# Designing a nanobody against ZapA

The target is cell division protein ZapA from Poribacteria bacterium: MDKKSIKVEIYGAQYTLRASDEDEMKVRKVAQLVDRIMKEIKSRTGYDSPANLAILAALNIADQLYDSQEQFEKIARRLIDNLDRVLTTTS

The starting nanobody, numbered sequentially along its chain: DVQLVESGGGVVQPGGSLRLSCVASGYSLSIMSMGWYRQAPGKEREKVAHIYYFDGTDYADSAKGRFTISRDESKNTVYLQMNSLRPEDTAAYYCRAGFRFLRLDYWGQGTLVTVSS

The two are predicted to dock like this:
Amino acid sequence: MDKKSIKVEIYGAQYTLRASDEDEMKVRKVAQLVDRIMKEIKSRTGYDSPANLAILAALNIADQLYDSQEQFEKIARRLIDNLDRVLTTTS
Amino acid sequence: DVQLVESGGGVVQPGGSLRLSCVASGYSLSIMSMGWYRQAPGKEREKVAHIYYFDGTDYADSAKGRFTISRDESKNTVYLQMNSLRPEDTAAYYCRAGFRFLRLDYWGQGTLVTVSS
């Protein structure tokens, strides 16, 4: 599928992003999340700078990403252990 | 301004199930780091489960395969489905909501789960 231009609104500003048809809903969900986080930070802090709000949103997203890495590492270890068990029992 | 109220605790036999609910009032929990913790008598409070953006989940080893965290944004509620309960699951269970970089950290009052041996 060819890429197309998708318009999203984040904190009152419009951005044009490129995405395939497959990724359009993901891109819209990601933009919506950033918009929601920025608005919630504004609501709780009263900060007026969109740049500061975006930085805080990015920090929160990055923090949750690092926290979720423990889940990924546990899954990867379990897959490696299963492969070792299979190889051991067949040799 | 954010209040978390847990419910669904009680007394259950080993092998039984319970569903805990954490209802938030005030603001939406959809942007917060959300999780369930528990504290048994004489022990430190420990993580049980966390839920992240886009419903990514993480579980303590003791809970994996038996407990499921989920949320319903329309009800501003986080759930913990607890199956195959064991006596060592006996504890006060707490809901937590946080946003580290704004130094926001909210805890519910807890709901007691007792699994009789």
């Amino acid at each position: 599928m060819d890429k197309k231009s998708i318009k999203v609104e984040i904190y009152g500003a419009q951005y044009t992003l490129r995405a395939s048809d497959e990724d359009e809903m993901k891109v819209r969900k990601v933009a919506q999340l950033v918009d929601r986080i920025m608005k919630e930070i504004k609501s709780r802090t009263g900060y007026d700078s969109p740049a500061n709000l975006a930085i805080l949103a990015a920090l929160n997203i990055a923090d949750q990403l690092y926290d979720s890495q423990e889940q990924f590492e546990k899954i990867a270890r379990r897959l490696i252990d299963n492969l070792d068990r299979v190889l051991t029992t067949t040799s | 301004d954010v209040q978390l109220v847990e419910s669904g605790g009680g007394v259950v036999q080993p092998g039984g199930s319970l569903r805990l609910s954490c209802v938030a009032s005030g603001y939406s929990l959809s942007i917060m780091s959300m999780g369930w913790y528990r504290q048994a008598p004489g022990k430190e409070r420990e993580k049980v489960a966390h839920i992240y953006y886009f419903d990514g989940t993480d579980y303590a080893d003791s809970a994996k395969g038996r407990f499921t965290i989920s949320r319903d944004e329309s009800k501003n509620t986080v759930y913990l489905q607890m199956n195959s309960l064991r006596p060592e699951d006996t504890a006060a269970y707490y809901c937590r909501a946080g946003f580290r970089f704004l130094r926001l950290d909210y805890w519910g009052q807890g709901t007691l789960v007792t699994v009789s041996s």

All structures and binding effects here are computed rather than measured, so they may be mistaken.

## 1. What do G56I and D58N do in CDR2?

Predicted affinity is higher, and this design becomes the template. Ile56 brushes the target's Ser68, where glycine made no lasting contact. Asp58 rested against the target's Gln71, whereas Asn58 lies lightly against Asp67 and Ser68. Removing a negative charge near Asp67 may help, but neither swap is tested alone.

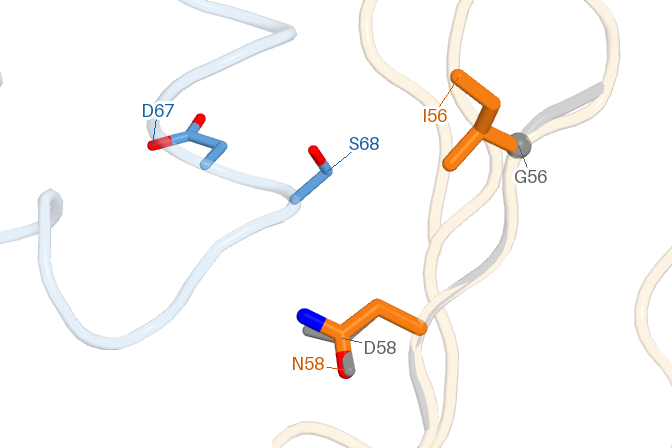
D58N and G56I by the target's Asp67 and Ser68, with the old binder laid onto the new pose, old side chains gray, new ones orange and target residues blue. In every panel, a dashed line is a polar contact in that particular model; the text counts only contacts that most of the models share.

## 2. How do Y27H, Y53R and Y106F fare together?

They lower predicted affinity, so the template stays. In CDR1, His27 keeps the target's Arg44 but loses Glu40. In CDR2, Arg53 retains hydrogen bonds to the target's Asn60 and Gln64 but gives up nonpolar contact with Leu33 and Ile61. In CDR3, Phe106 lacks the hydroxyl that bonded to the target's Arg44. Any of these losses could contribute.

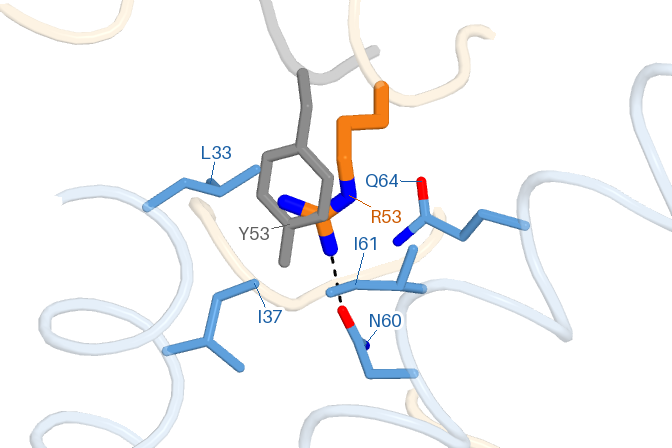
Y53R among the target's Leu33, Ile37, Asn60, Ile61 and Gln64.

## 3. What about Y53L alone?

Predicted affinity is about the same, and the swap is not kept. Leucine loses the target's Ile37 and Asn60 but still fits against Leu33, Ile61 and Gln64. The binder's Ser30 and Ile31 gain hydrogen bonds, which may compensate. An aromatic ring seems dispensable here.

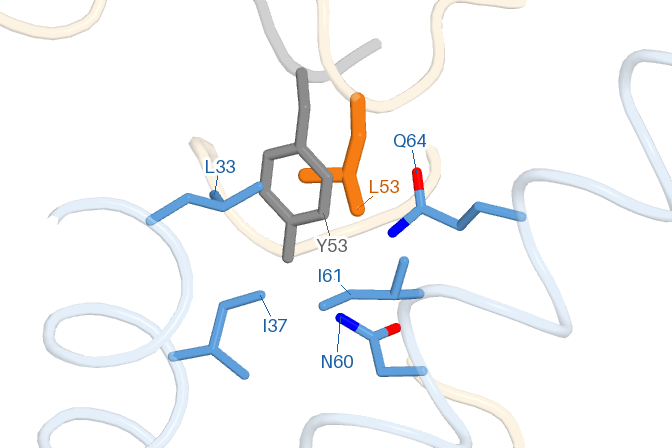
Y53L with the target's Leu33, Ile37, Asn60, Ile61 and Gln64.

## 4. What happens with Y52W and F101A?

Predicted affinity is far lower, with no reliable placement of the binder, and both swaps are dropped. Tyr52 lay along the target's Gln64, Asp67 and Ser68, while Phe101 in CDR3 covered Leu59, Asp63, Ile80 and Leu83. Tryptophan may fit poorly, or alanine may leave too much nonpolar surface uncovered.

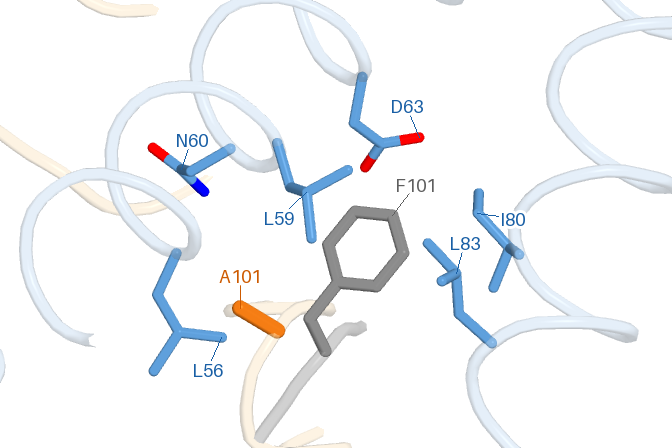
F101A laid onto the earlier pose, near the target's Leu59, Asp63, Ile80 and Leu83.

## 5. Does R103G matter?

It leaves predicted affinity essentially unchanged, and the template keeps arginine. This CDR3 side chain only grazed the target's Asp84 and Thr88, and glycine makes no stable contact, so there was probably little to lose.

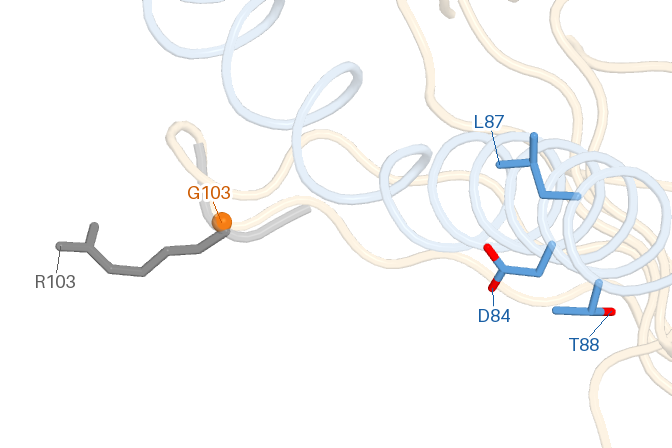
R103G near the target's Asp84, Leu87 and Thr88.

## 6. What comes of F54M and I56W?

This CDR2 pair has lower predicted affinity and is set aside. Phe54 leaned on the target's Leu33, a contact that flexible methionine does not hold. Trp56, for all its bulk, only skims the target's Ser68, as isoleucine did. The lost hydrophobic contact is a plausible cause, though it is not isolated.

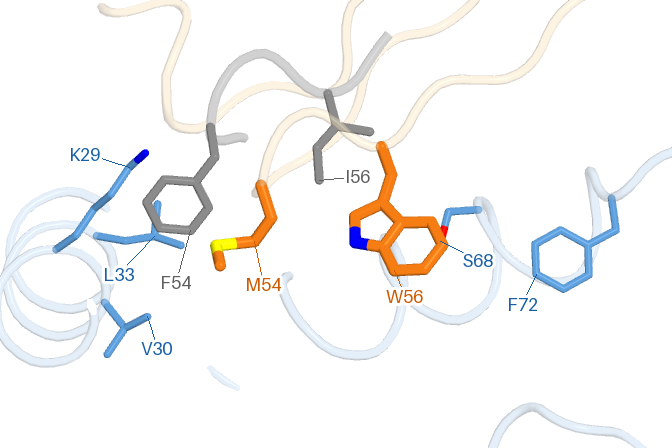
F54M and I56W with the target's Val30, Leu33 and Ser68.

## 7. How does Y53K compare with the template?

Its predicted affinity is much lower, and the modelled complex is too uncertain to interpret. Tyr53, which stays, nestles among the target's Leu33, Ile37 and Ile61. Since leucine was tolerated, the likely problem is placing a charge on this greasy patch.

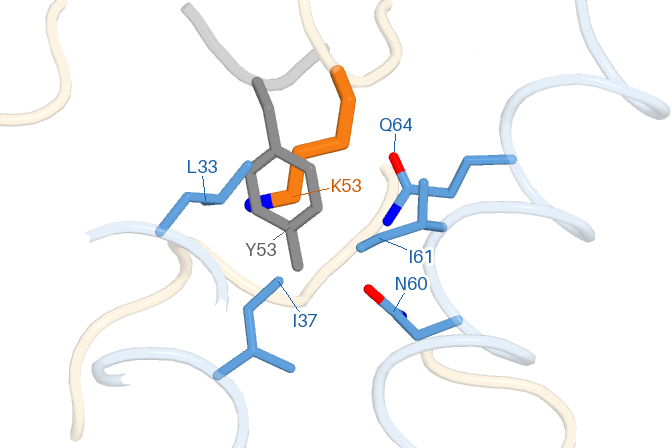
Y53K beside the target's Leu33, Ile37, Asn60, Ile61 and Gln64.

## 8. What is the effect of N58L and L102N?

Predicted affinity drops sharply, no dependable binding position emerges, and the template stands. Leu58 replaces a polar amide near the target's Asp67 and Ser68, while Asn102 replaces a CDR3 leucine that met the target's Thr45. Either change in polarity could be responsible.

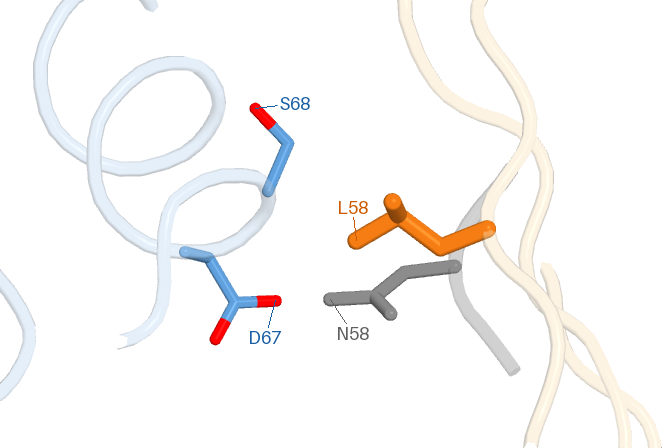
N58L next to the target's Asp67 and Ser68.

## 9. Where do S30T and Y53D lead?

They lead to far lower predicted affinity and an unresolved binding mode, so neither is kept. Ser30 in CDR1 sat against the target's Arg36, and threonine adds a methyl group. Asp53 would bring a charge to the target's Leu33 and Ile61. The lysine result makes that the stronger suspect, although S30T is not cleared.

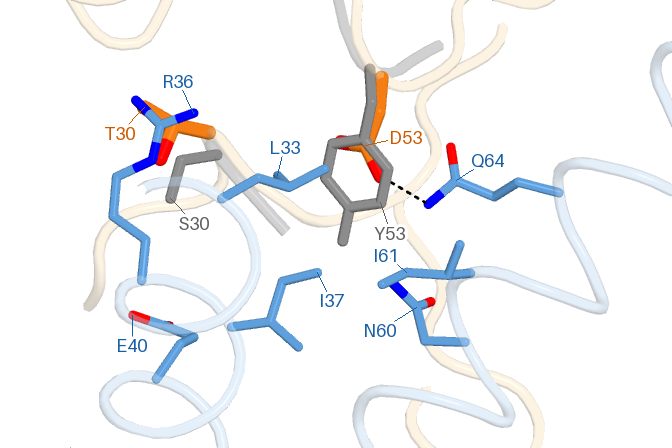
Y53D and S30T with the target's Leu33, Arg36, Ile37 and Ile61.

## 10. What does L104W do in CDR3?

Predicted affinity rises, making this the new template. Leu104 touched the target's Arg44, and tryptophan spans both Arg44 and Thr45. The binder's Leu102 also gains contact with the target's Leu56. A broad ring can lie along an arginine side chain, which may explain the benefit.

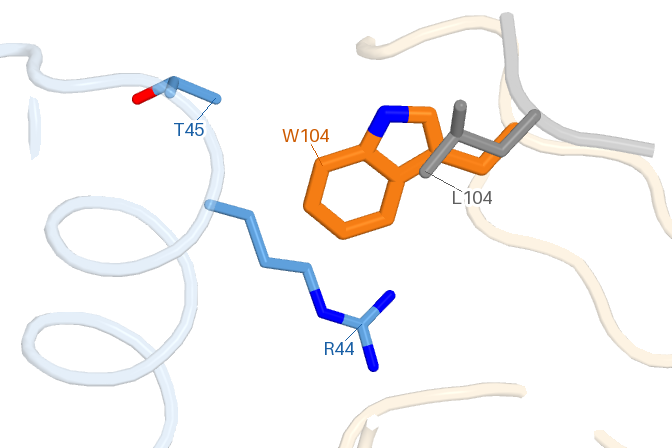
L104W beside the target's Arg44 and Thr45.

## 11. How about Y52L, F99I, L102V and W104Y?

Predicted affinity is far lower, the docking is doubtful, and all four are discarded. Each shrinks a side chain that met the target: Tyr52 at Gln64, Asp67 and Ser68; Phe99 at Ile41 and Asn60; Leu102 at Ile41 and Leu56; and Trp104 at Arg44 and Thr45. Together they may remove too much contact surface.

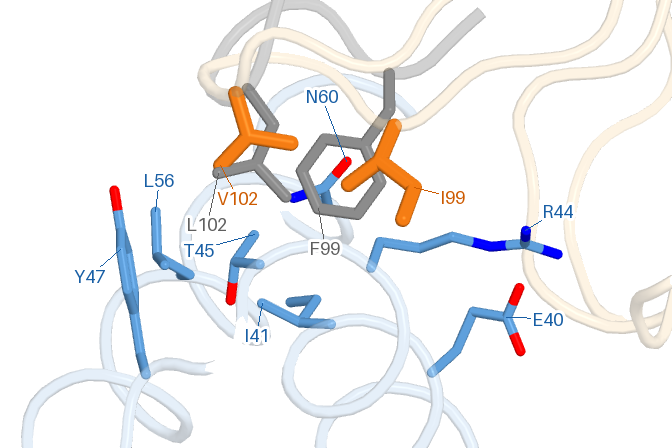
F99I and L102V near the target's Ile41, Leu56 and Asn60.

## 12. What follows from M32Y, S33A and G98W?

Higher predicted affinity follows, and the three swaps enter the template. In CDR1, Tyr32 hydrogen-bonds to the target's Arg44, which methionine only brushed, and Ala33 keeps serine's contact with the target's Gln64. In CDR3, Trp98 just reaches the target's Asp67, where glycine had no lasting partner. The binder's Phe99 and Tyr106 also gain contacts, while Ser28 loses one, so the credit cannot be assigned.

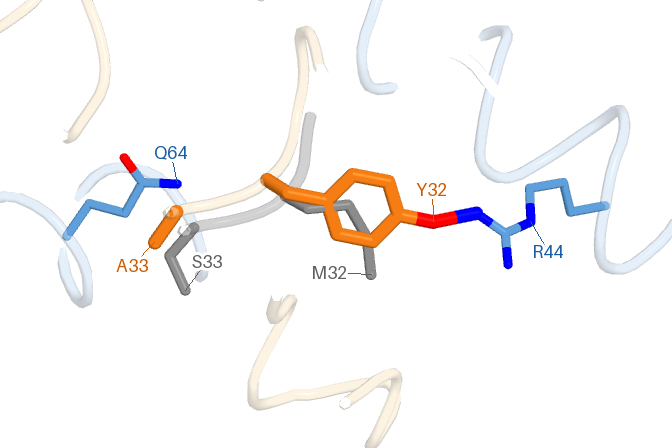
M32Y and S33A with the target's Arg44 and Gln64.

## 13. What does Y52D do by itself?

It makes predicted affinity far lower and leaves the binder's position uncertain, so Tyr52 stays. Aspartate removes the ring lying along the target's Gln64, Asp67 and Ser68, and may be repelled by Asp67. The designs with tryptophan or leucine here also fell, suggesting a specific fit for tyrosine, though they carried other swaps.

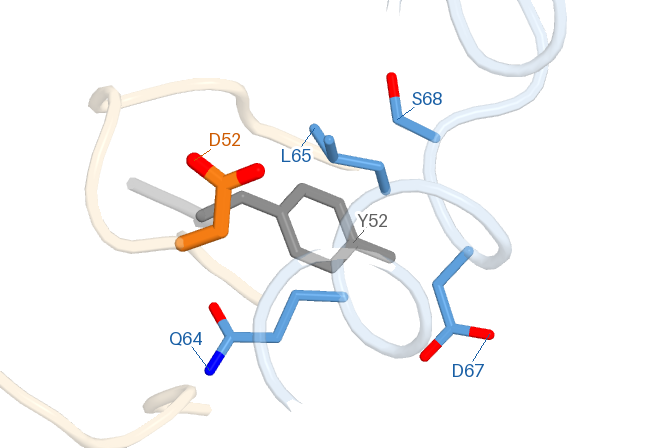
Y52D by the target's Gln64, Leu65, Asp67 and Ser68.

## 14. How do S28D, I31V and F101V turn out?

This design has higher predicted affinity and takes over as the template. In CDR1, Ser28 hardly met the target's Glu40, whereas Asp28 forms a salt bridge with Arg36. Val31 preserves isoleucine's contacts with the target's Arg36, Ile37 and Glu40. Val101 keeps the target's Leu59 and trades Asp63 for Asn60. The binder's Ser30 and Tyr32 gain hydrogen bonds to the target's Arg36 and Glu40, respectively. The charge pairing is an appealing explanation, but is not tested separately.

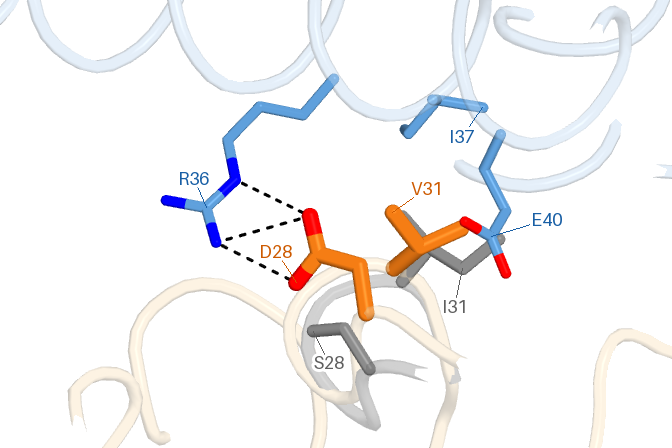
I31V and S28D with the target's Arg36, Ile37 and Glu40.

## 15. Does Y53I make a difference?

Predicted affinity hardly moves, and the template is unchanged. Like leucine, isoleucine holds the target's Leu33, Ile61 and Gln64 while losing Ile37 and the hydrogen bond to Asn60. The backbone of the binder's Val31 now bonds to the target's Asn60 and Gln64, perhaps offsetting those losses.

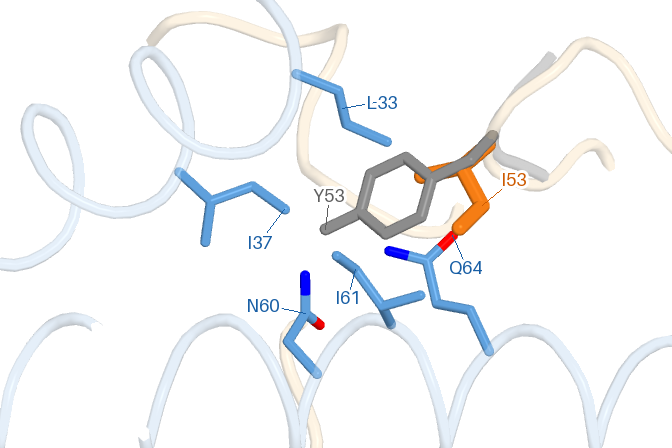
Y53I among the target's Leu33, Ile37, Asn60, Ile61 and Gln64.

## 16. And Y53I with F54L, F99M and Y106V?

Predicted affinity is higher, and the combination becomes the template. Ile53 sits as it did alone, with Val31's backbone bonds again appearing. Leu54 keeps the target's Leu33 but not Val30, and Met99 keeps the target's Ile41 and Asn60 but not Ile37. Val106 gives up tyrosine's hydrogen bond to the target's Arg44, which the binder's Leu102 now touches.

These contacts do not readily explain the gain. Since Y53I alone was neutral, it probably involves the other swaps.

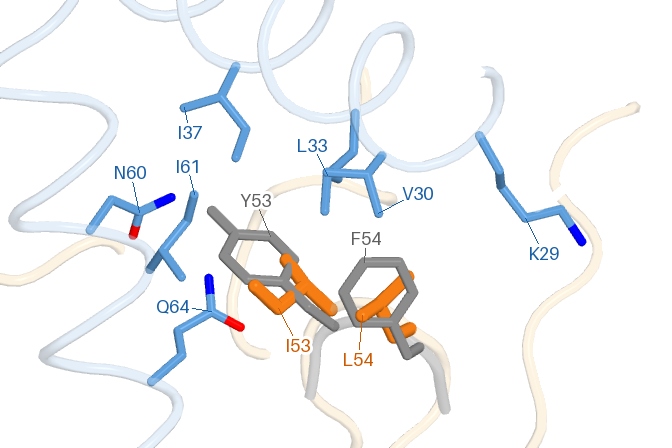
Y53I and F54L with the target's Val30, Leu33, Ile37 and Ile61.

## 17. What is the result of I53R?

Predicted affinity is much lower, so isoleucine stays. Arg53 reaches the target's Ile37 and adds hydrogen bonds to Asn60 and Gln64, but loses Ile61, and the binder's Val31 loses its bond to the target's Asn60. As with lysine, burying a charge probably costs more than polar contacts can repay.

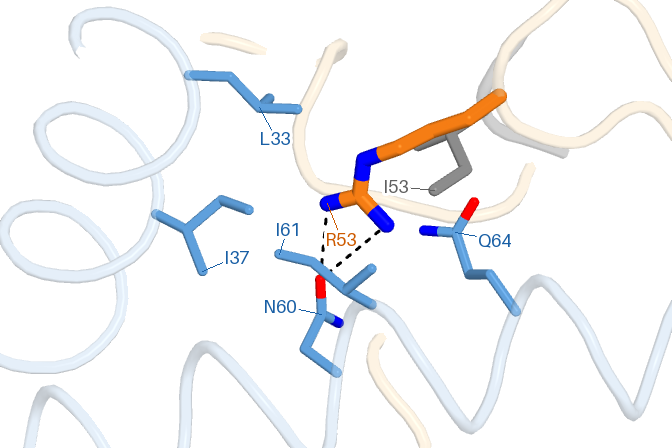
I53R with the target's Leu33, Ile37, Asn60, Ile61 and Gln64, the old binder laid onto the new pose.

## Which design comes out best?

Design 16 does, with far higher predicted affinity than the start and a confidently modelled interface. It carries the swaps from designs 1, 10, 12, 14 and 16.

Its sequence: DVQLVESGGGVVQPGGSLRLSCVASGYDLSVYAMGWYRQAPGKEREKVAHIYILDITNYADSAKGRFTISRDESKNTVYLQMNSLRPEDTAAYYCRAWMRVLRWDVWGQGTLVTVSS

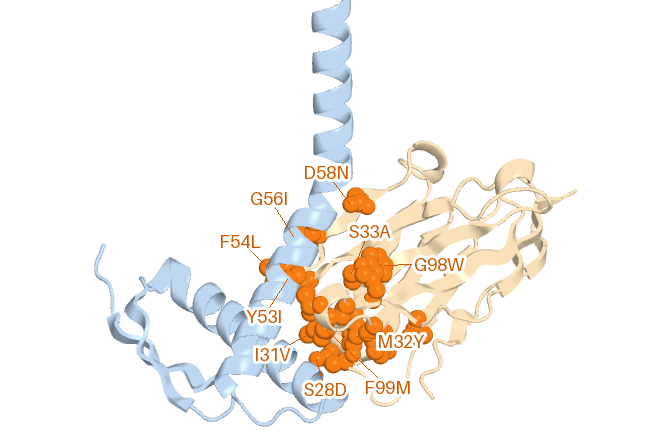
The final complex, with the target pale blue, the binder pale orange and side chains that differ from the start as orange spheres.

## What does this target want from a binder?

The predictions favor nonpolar cover for the middle of this helical site. Binder position 53 suits isoleucine, leucine or tyrosine against the target's Leu33 and Ile61. The binder's Val31, Leu54, Met99, Val101 and Leu102 extend that cover over the target's Leu33, Ile37, Ile41 and Leu59. Tryptophan is favored over leucine at binder position 104, near the target's Arg44, although its contacts there do not stand out in the final model.

Around the edge, the favored design matches polar groups. Its Asp28 and framework Glu73 pair with the target's Arg36, and its Arg100 with the target's Asp63 and Asp67. Its Tyr27, Tyr32 and Tyr52 hydrogen-bond to the target's Arg44, Glu40 and Asp67, respectively, though most of these pairings are not tested individually.

Above all, the predictions argue against a charged side chain at binder position 53 and against replacing Tyr52, especially with aspartate.